Mutating a minibinder against a DUF4296 protein

The target is a DUF4296 domain-containing protein from Bacteroidales, and the sequence used here may be just one domain of it.

Target sequence: MICGALAGECVIAKITVPGIDPEKLNEIIYELAELQYNALSRVNFDFPQSPKAFASAAEYNKARSAYFKAAYRKLKGEFNAHVEAIVKKMNEALPQAQKDANKAALKA

The site is mostly helical. One stretch runs from C3 to T16, flanked by the loop residues M1 and P18, and another runs from N26 to L40. Together they offer small residues (G4, A7, G8, A33), larger hydrophobic and aromatic ones (I12, I29, Y30, Y37) and several glutamates (E9, E27, E34).

The starting binder has 70 residues: MSEFLLIFLKEIHEYFVENPKRIEALLKERGLEGEVKFFKEFIKMPPEEAAKFLLDGLDPDFFAKFEKKQ

Every structure and outcome here comes from computer prediction, and none has been checked by experiment. Each variant is built on the best design so far and compared with it. Mutations are always in the binder.

Q: Binder K65 forms a salt bridge with target E34. What does K65R do?

A: It is predicted to strengthen binding and becomes the best design so far. R65 gives up the salt bridge and only grazes target Y30, while binder Q70 gains contact with target Y37. The benefit may come from a small rearrangement nearby, since the arginine's own contacts do not explain it.

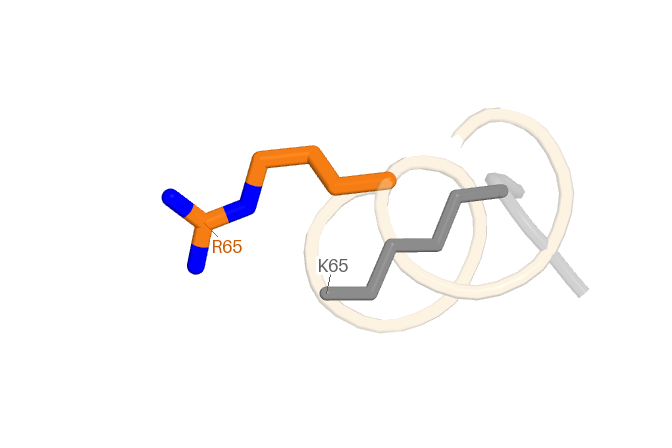
K65R, with the old binder overlaid on the new pose, the old side chain gray and the new one orange; target residues, blue in these close-ups, are too distant to be drawn here. Each close-up shows one of several predicted models, with close polar atoms joined by dashes; only those that persist from model to model count as bonds in the text.

Q: I23, in the binder's second helix, rests against target I12. How does I23Y fare?

A: It comes out far behind in the prediction. Y23 keeps I12 and adds a hydrogen bond to target E9, but binder Y15 loses its packing against E9 and binder F8 loses target I29. The larger ring probably crowds its neighbors.

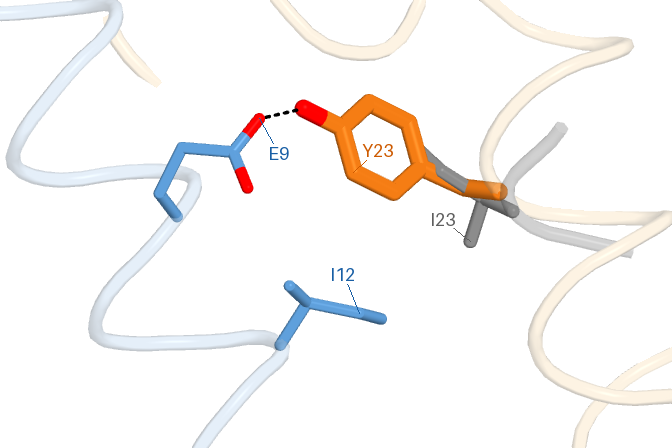
I23Y with target E9 and I12.

Q: Binder L27 brushes target I15 and T16, F63 lies against target I29 and Y30, and Q70 meets Y37. What about L27I, F63M and Q70L together?

A: This variant scores below the best design so far. I27 just reaches T16, L70 stays on Y37, and M63 has no consistent contact. Losing the aromatic ring is a plausible cause, but the three mutations cannot be separated.

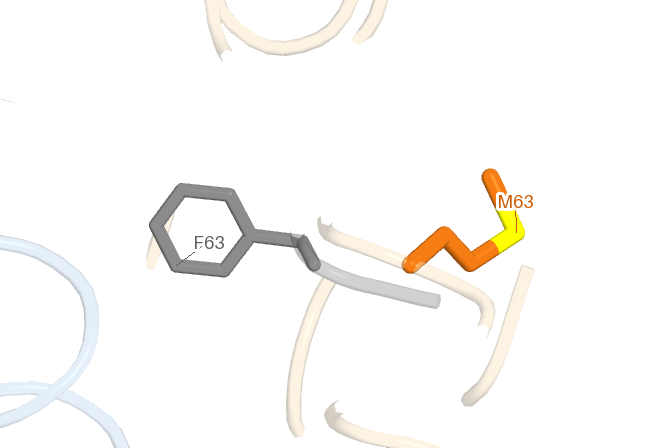
F63M, with the old binder overlaid on the new pose and no target residue near enough to draw.

Q: F8, in the binder's first helix, sits among target C3, A7, I29, L32 and A33. What happens with F8L?

A: Predicted binding weakens sharply. L8 touches the same residues, though binder F4, F62 and F66 each lose some contact. Leucine likely fills this hydrophobic pocket less completely than a phenylalanine ring does.

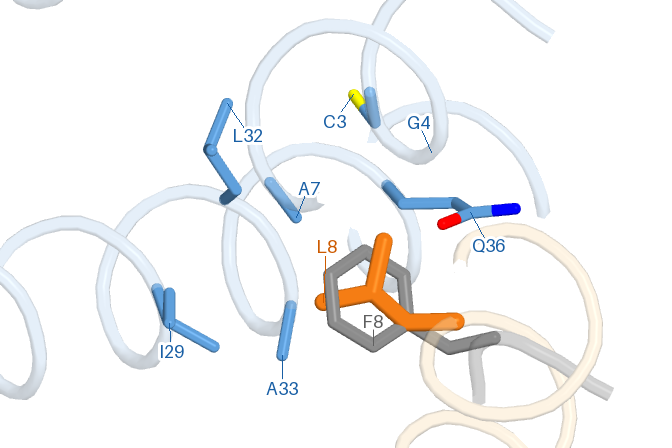
F8L among target C3, G4, A7, I29, L32, A33 and Q36.

Q: Binder L58 touches target I29, F62 covers target N26, E27 and Y30, and Q70 meets Y37. Where do L58F, F62L and Q70N lead?

A: The combination comes out behind in the prediction. F58 adds target V11 and N70 hydrogen bonds to Y37, but L62 retains only N26. Reduced coverage of Y30 by this position may outweigh the gains, though no single mutation can be blamed.

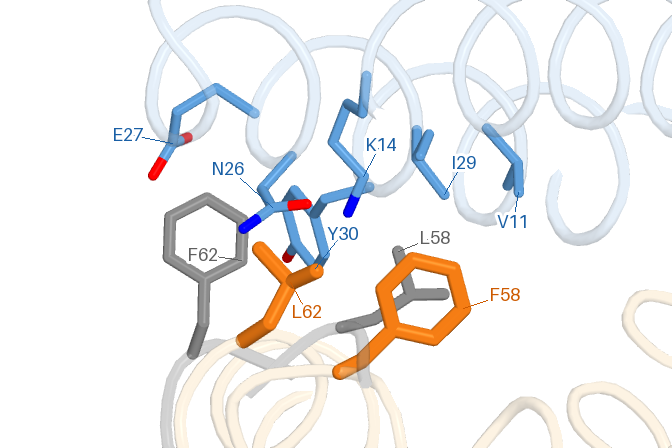
L58F and F62L with target V11, K14, N26, E27, I29 and Y30.

Q: F66, in the binder's last helix, lies across target Y30, A33 and E34. What is the effect of F66M?

A: It scores far below the best design so far. M66 makes no lasting contact, binder F62 loses Y30, and the salt bridge from binder K69 to E34 disappears. A rigid, flat ring seems to seat this helix in a way that flexible methionine cannot.

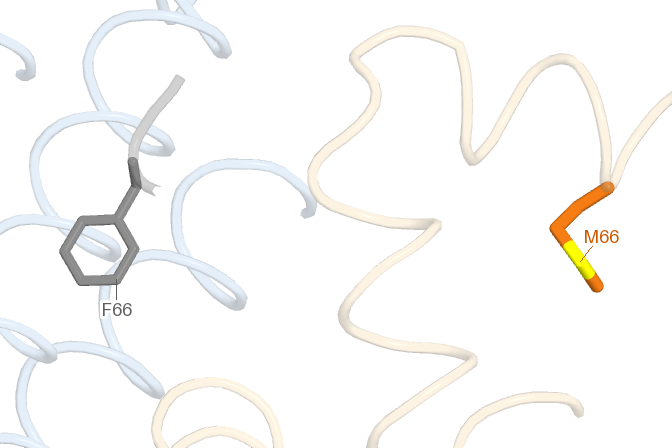
F66M, with the old binder overlaid on the new pose and no target residue within drawing range.

Q: Binder Y15 lies over target A5, G8 and E9 and hydrogen bonds to E9. What does Y15A do?

A: It is predicted to weaken binding greatly. Alanine no longer reaches the target reliably. Small residues such as A5 and G8 leave a shallow surface that a ring can cover, and both that cover and the hydrogen bond are probably missed.

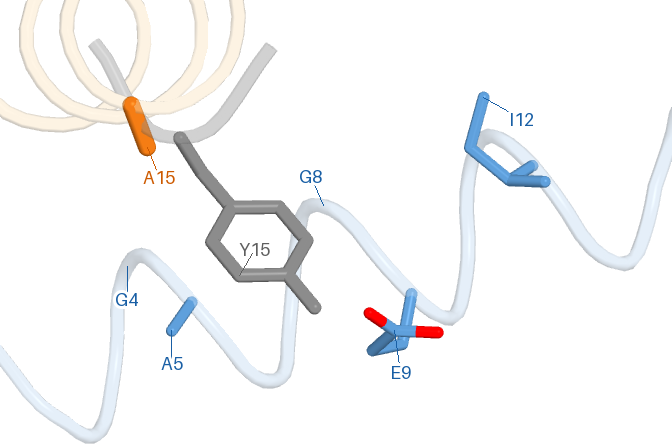
Y15A with target G4, A5, G8, E9 and I12.

Q: Binder E11 hydrogen bonds to target Q36. How does E11M compare?

A: The variant falls behind in the prediction. M11 leans on target M1 and G4 but loses the hydrogen bond, and binder F8 loses I29. This spot appears to favor a hydrogen bond acceptor over extra hydrophobic contact.

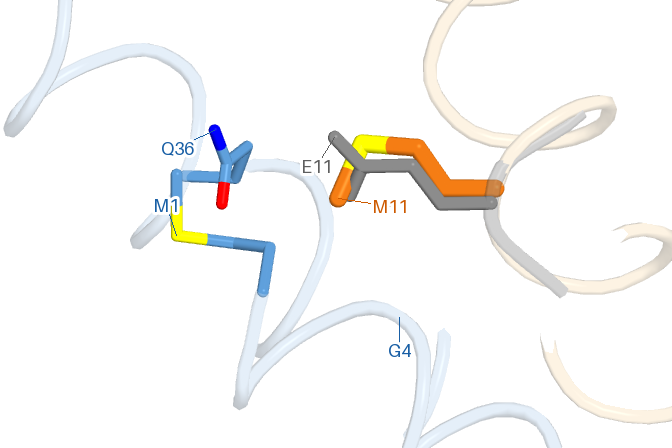
E11M with target M1, G4 and Q36.

Q: Binder F16 fits against target G8, V11 and I12. What follows from F16T?

A: It scores far below the best design so far, and the prediction cannot place the binder reliably. Threonine is probably too short and polar to fill the space over G8, and its branching is less suited to a helix.

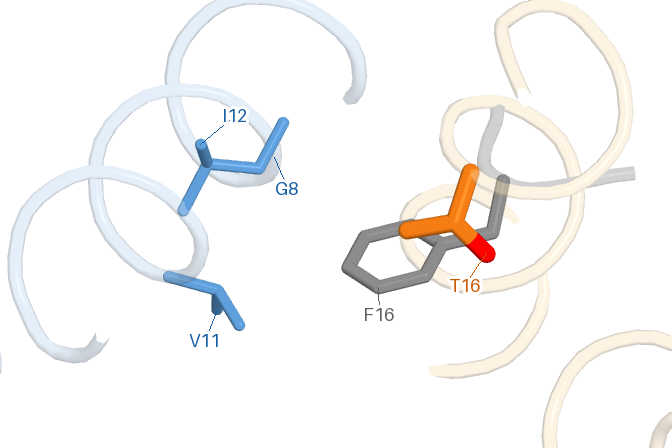
F16T with target G8, V11 and I12.

Q: Binder F8 occupies the pocket around target A7 and I29, F16 covers G8, V11 and I12, and Q70 meets Y37. What about F8V, F16V and Q70M?

A: The trio comes out far behind, with no dependable predicted complex. Individual effects are unknown, but the result agrees with the earlier losses from shrinking either phenylalanine.

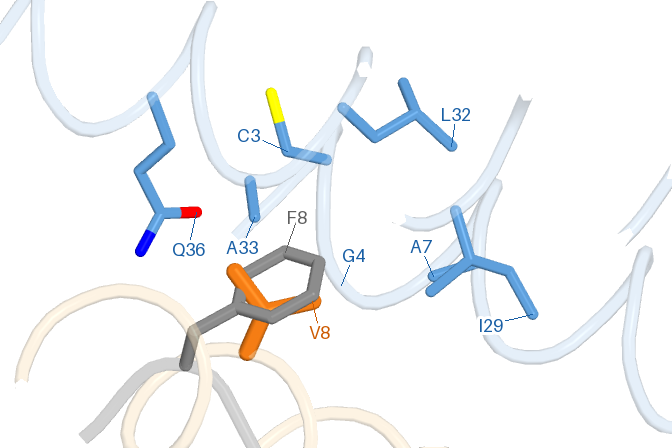
F8V with target C3, G4, A7, I29, L32, A33 and Q36.

Q: E35, in the binder's third helix, only skims target I15. What does E35A do?

A: Predicted binding drops steeply. A35 has no regular target contact, and further away binder K69 loses E34 and Q70 loses Y37. So faint an original contact does not explain the drop; an effect on the binder's own shape is possible.

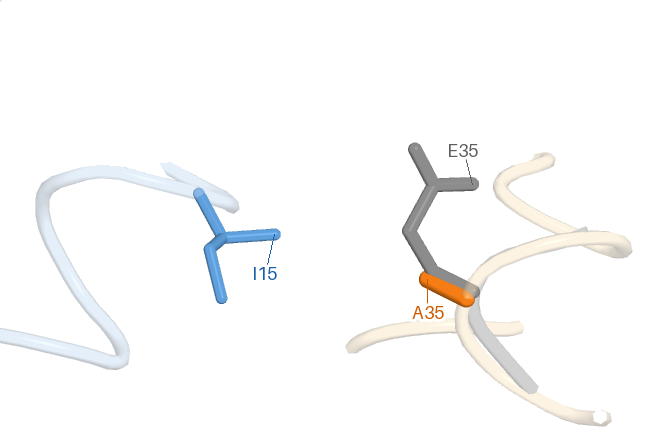
E35A with target I15.

Q: Binder K69 forms a salt bridge with target E34. How does K69L turn out?

A: It comes out ahead in the prediction and is carried forward alongside K65R. L69 nestles against E34 and Y37, and its backbone hydrogen bonds to Y37. Binder D59 also gains a hydrogen bond to target N26. Exposed salt bridges compete with water, so covering the tyrosine with leucine may be worth more.

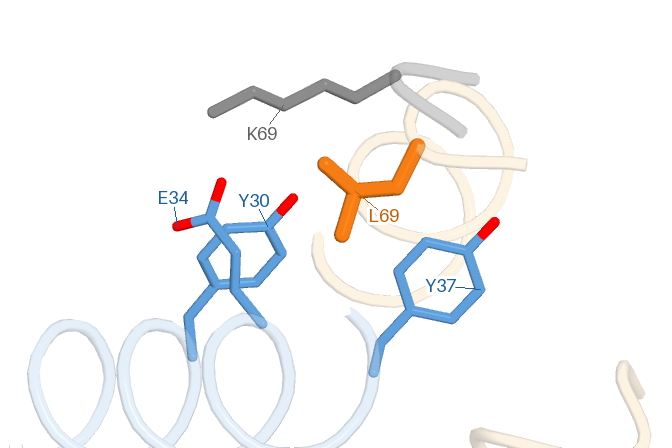
K69L with target Y30, E34 and Y37.

Q: Q70, the binder's last residue, touches target Y37. What happens with Q70H?

A: It is predicted to weaken binding. H70 keeps Y37 and adds a hydrogen bond to E34, but binder D59 loses N26 and F8 loses Q36. The local gain may shift the binder at a cost elsewhere.

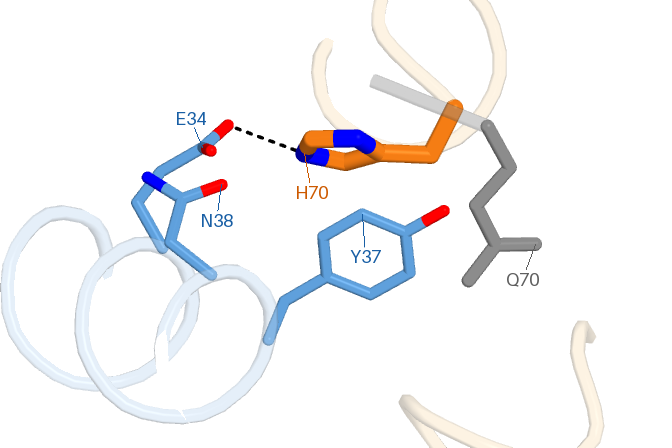
Q70H with target E34, Y37 and N38.

Q: Binder F4 lies on target Y37 and L40, F8 fills its pocket and now reaches Q36, and L58 touches I29. How do F4Y, F8A and L58K fare?

A: They score far below the best design so far, leaving the binder's position uncertain. Emptying the F8 pocket and putting a charge beside I29 are both plausible causes, and the part played by F4Y is unknown.

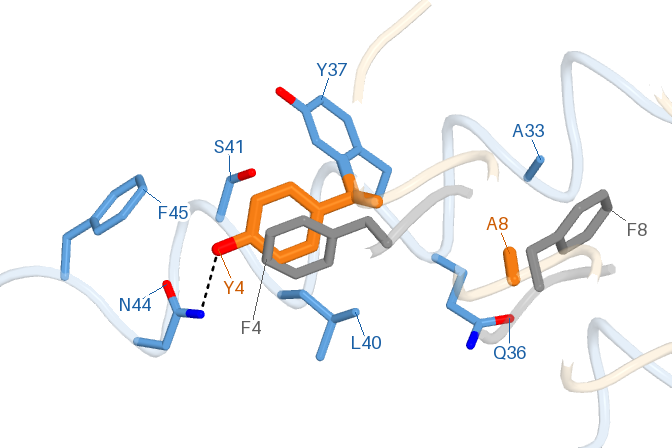
F8A and F4Y with target A33, Q36, Y37, L40, S41, N44 and F45.

Q: Binder E11 touches target M1 and hydrogen bonds to Q36, Y15 covers A5, G8 and E9, and F42 has no regular target contact. What comes of E11D, Y15H and F42L?

A: The set is predicted to strengthen binding, and all three are kept. D11 holds the Q36 hydrogen bond and adds one to the backbone of M1. H15 preserves the tyrosine's contacts, including the hydrogen bond to E9, while L42 stays off the interface. Binder D59 loses its hydrogen bond to N26, but also a likely repulsion from target E27. Shorter side chains with similar chemistry may fit better, though the credit cannot be divided.

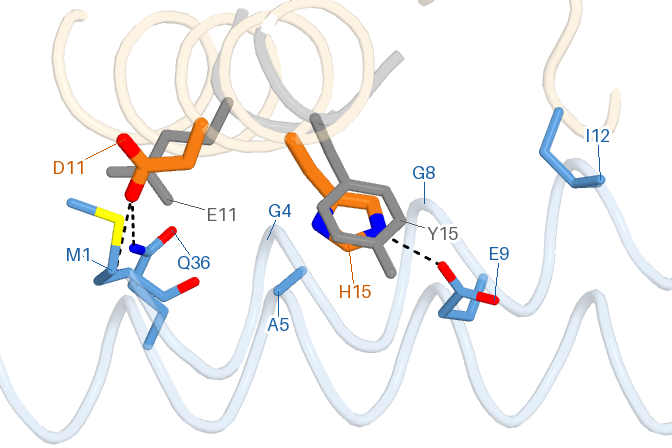
Y15H and E11D with target M1, G4, A5, G8, E9, I12 and Q36.

Q: Binder R30 touches target T16 and P18 and hydrogen bonds to the T16 backbone, E35 skims I15, and F62 now covers I29, Y30 and A33. What do R30K, E35D and F62L do?

A: The variant lands far behind in the prediction, without a trustworthy placement on the target. Each swap keeps the general chemistry, so lost reach or shape may be responsible, but at which position is unclear.

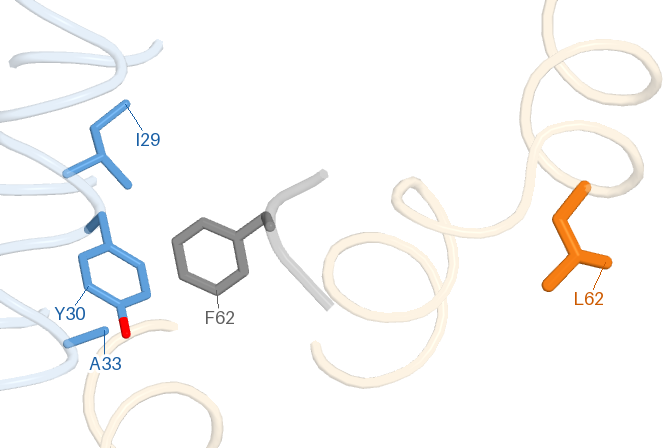
F62L with target I29, Y30 and A33, the variant overlaid on the earlier design's pose.

Q: With binder F62 still on target I29, Y30 and A33, what does F62L do alone?

A: It scores below the best design so far. L62 touches N26 and Y30 but loses I29 and A33, suggesting that the ring spans this patch better. The loss is milder than in the previous variant, so R30K, E35D or both probably contributed there.

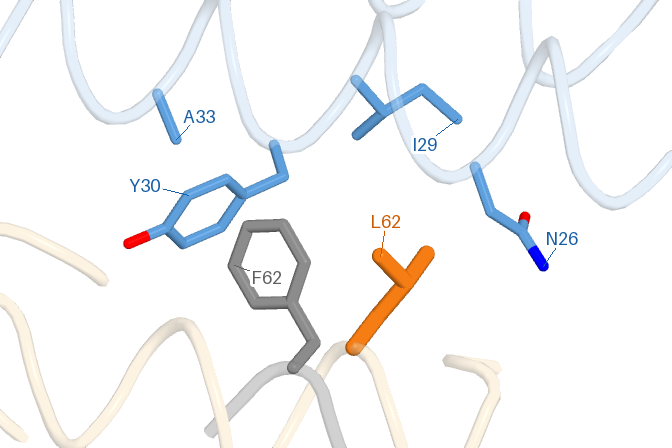
F62L with target N26, I29, Y30 and A33.

The best design overall carries E11D, Y15H, F42L, K65R and K69L. It scores far above the start, and its interface is predicted with confidence.

Final sequence: MSEFLLIFLKDIHEHFVENPKRIEALLKERGLEGEVKFFKELIKMPPEEAAKFLLDGLDPDFFARFEKLQ

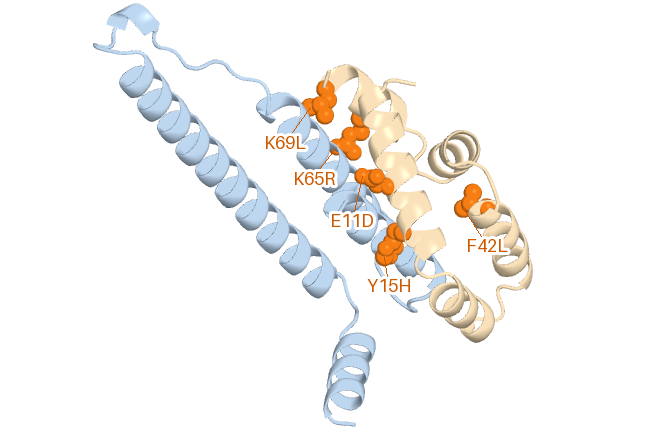
The final complex, with the target pale blue, the binder pale orange and the side chains that differ from the start as orange spheres.

The predictions favor an interface carried by binder phenylalanines: F8 in the pocket between target A7 and I29, F16 over G8, V11 and I12, and F62 and F66 along the helix from I29 to Y37. Binder position 15 suits a ring that can hydrogen bond to target E9, position 11 an acidic side chain that reaches Q36, and position 23 a compact hydrophobe beside I12.

Near the binder's end, the predictions prefer arginine at 65, which in the final design pairs with target E27, leucine at 69 against Y37, and glutamine over histidine at 70. Binder F4, R22 and R30 also contact the target, but none was mutated alone. They also argue against replacing those central rings with nonaromatic side chains, putting tyrosine at 23, trimming binder E35, or chasing a new hydrogen bond at the expense of existing packing.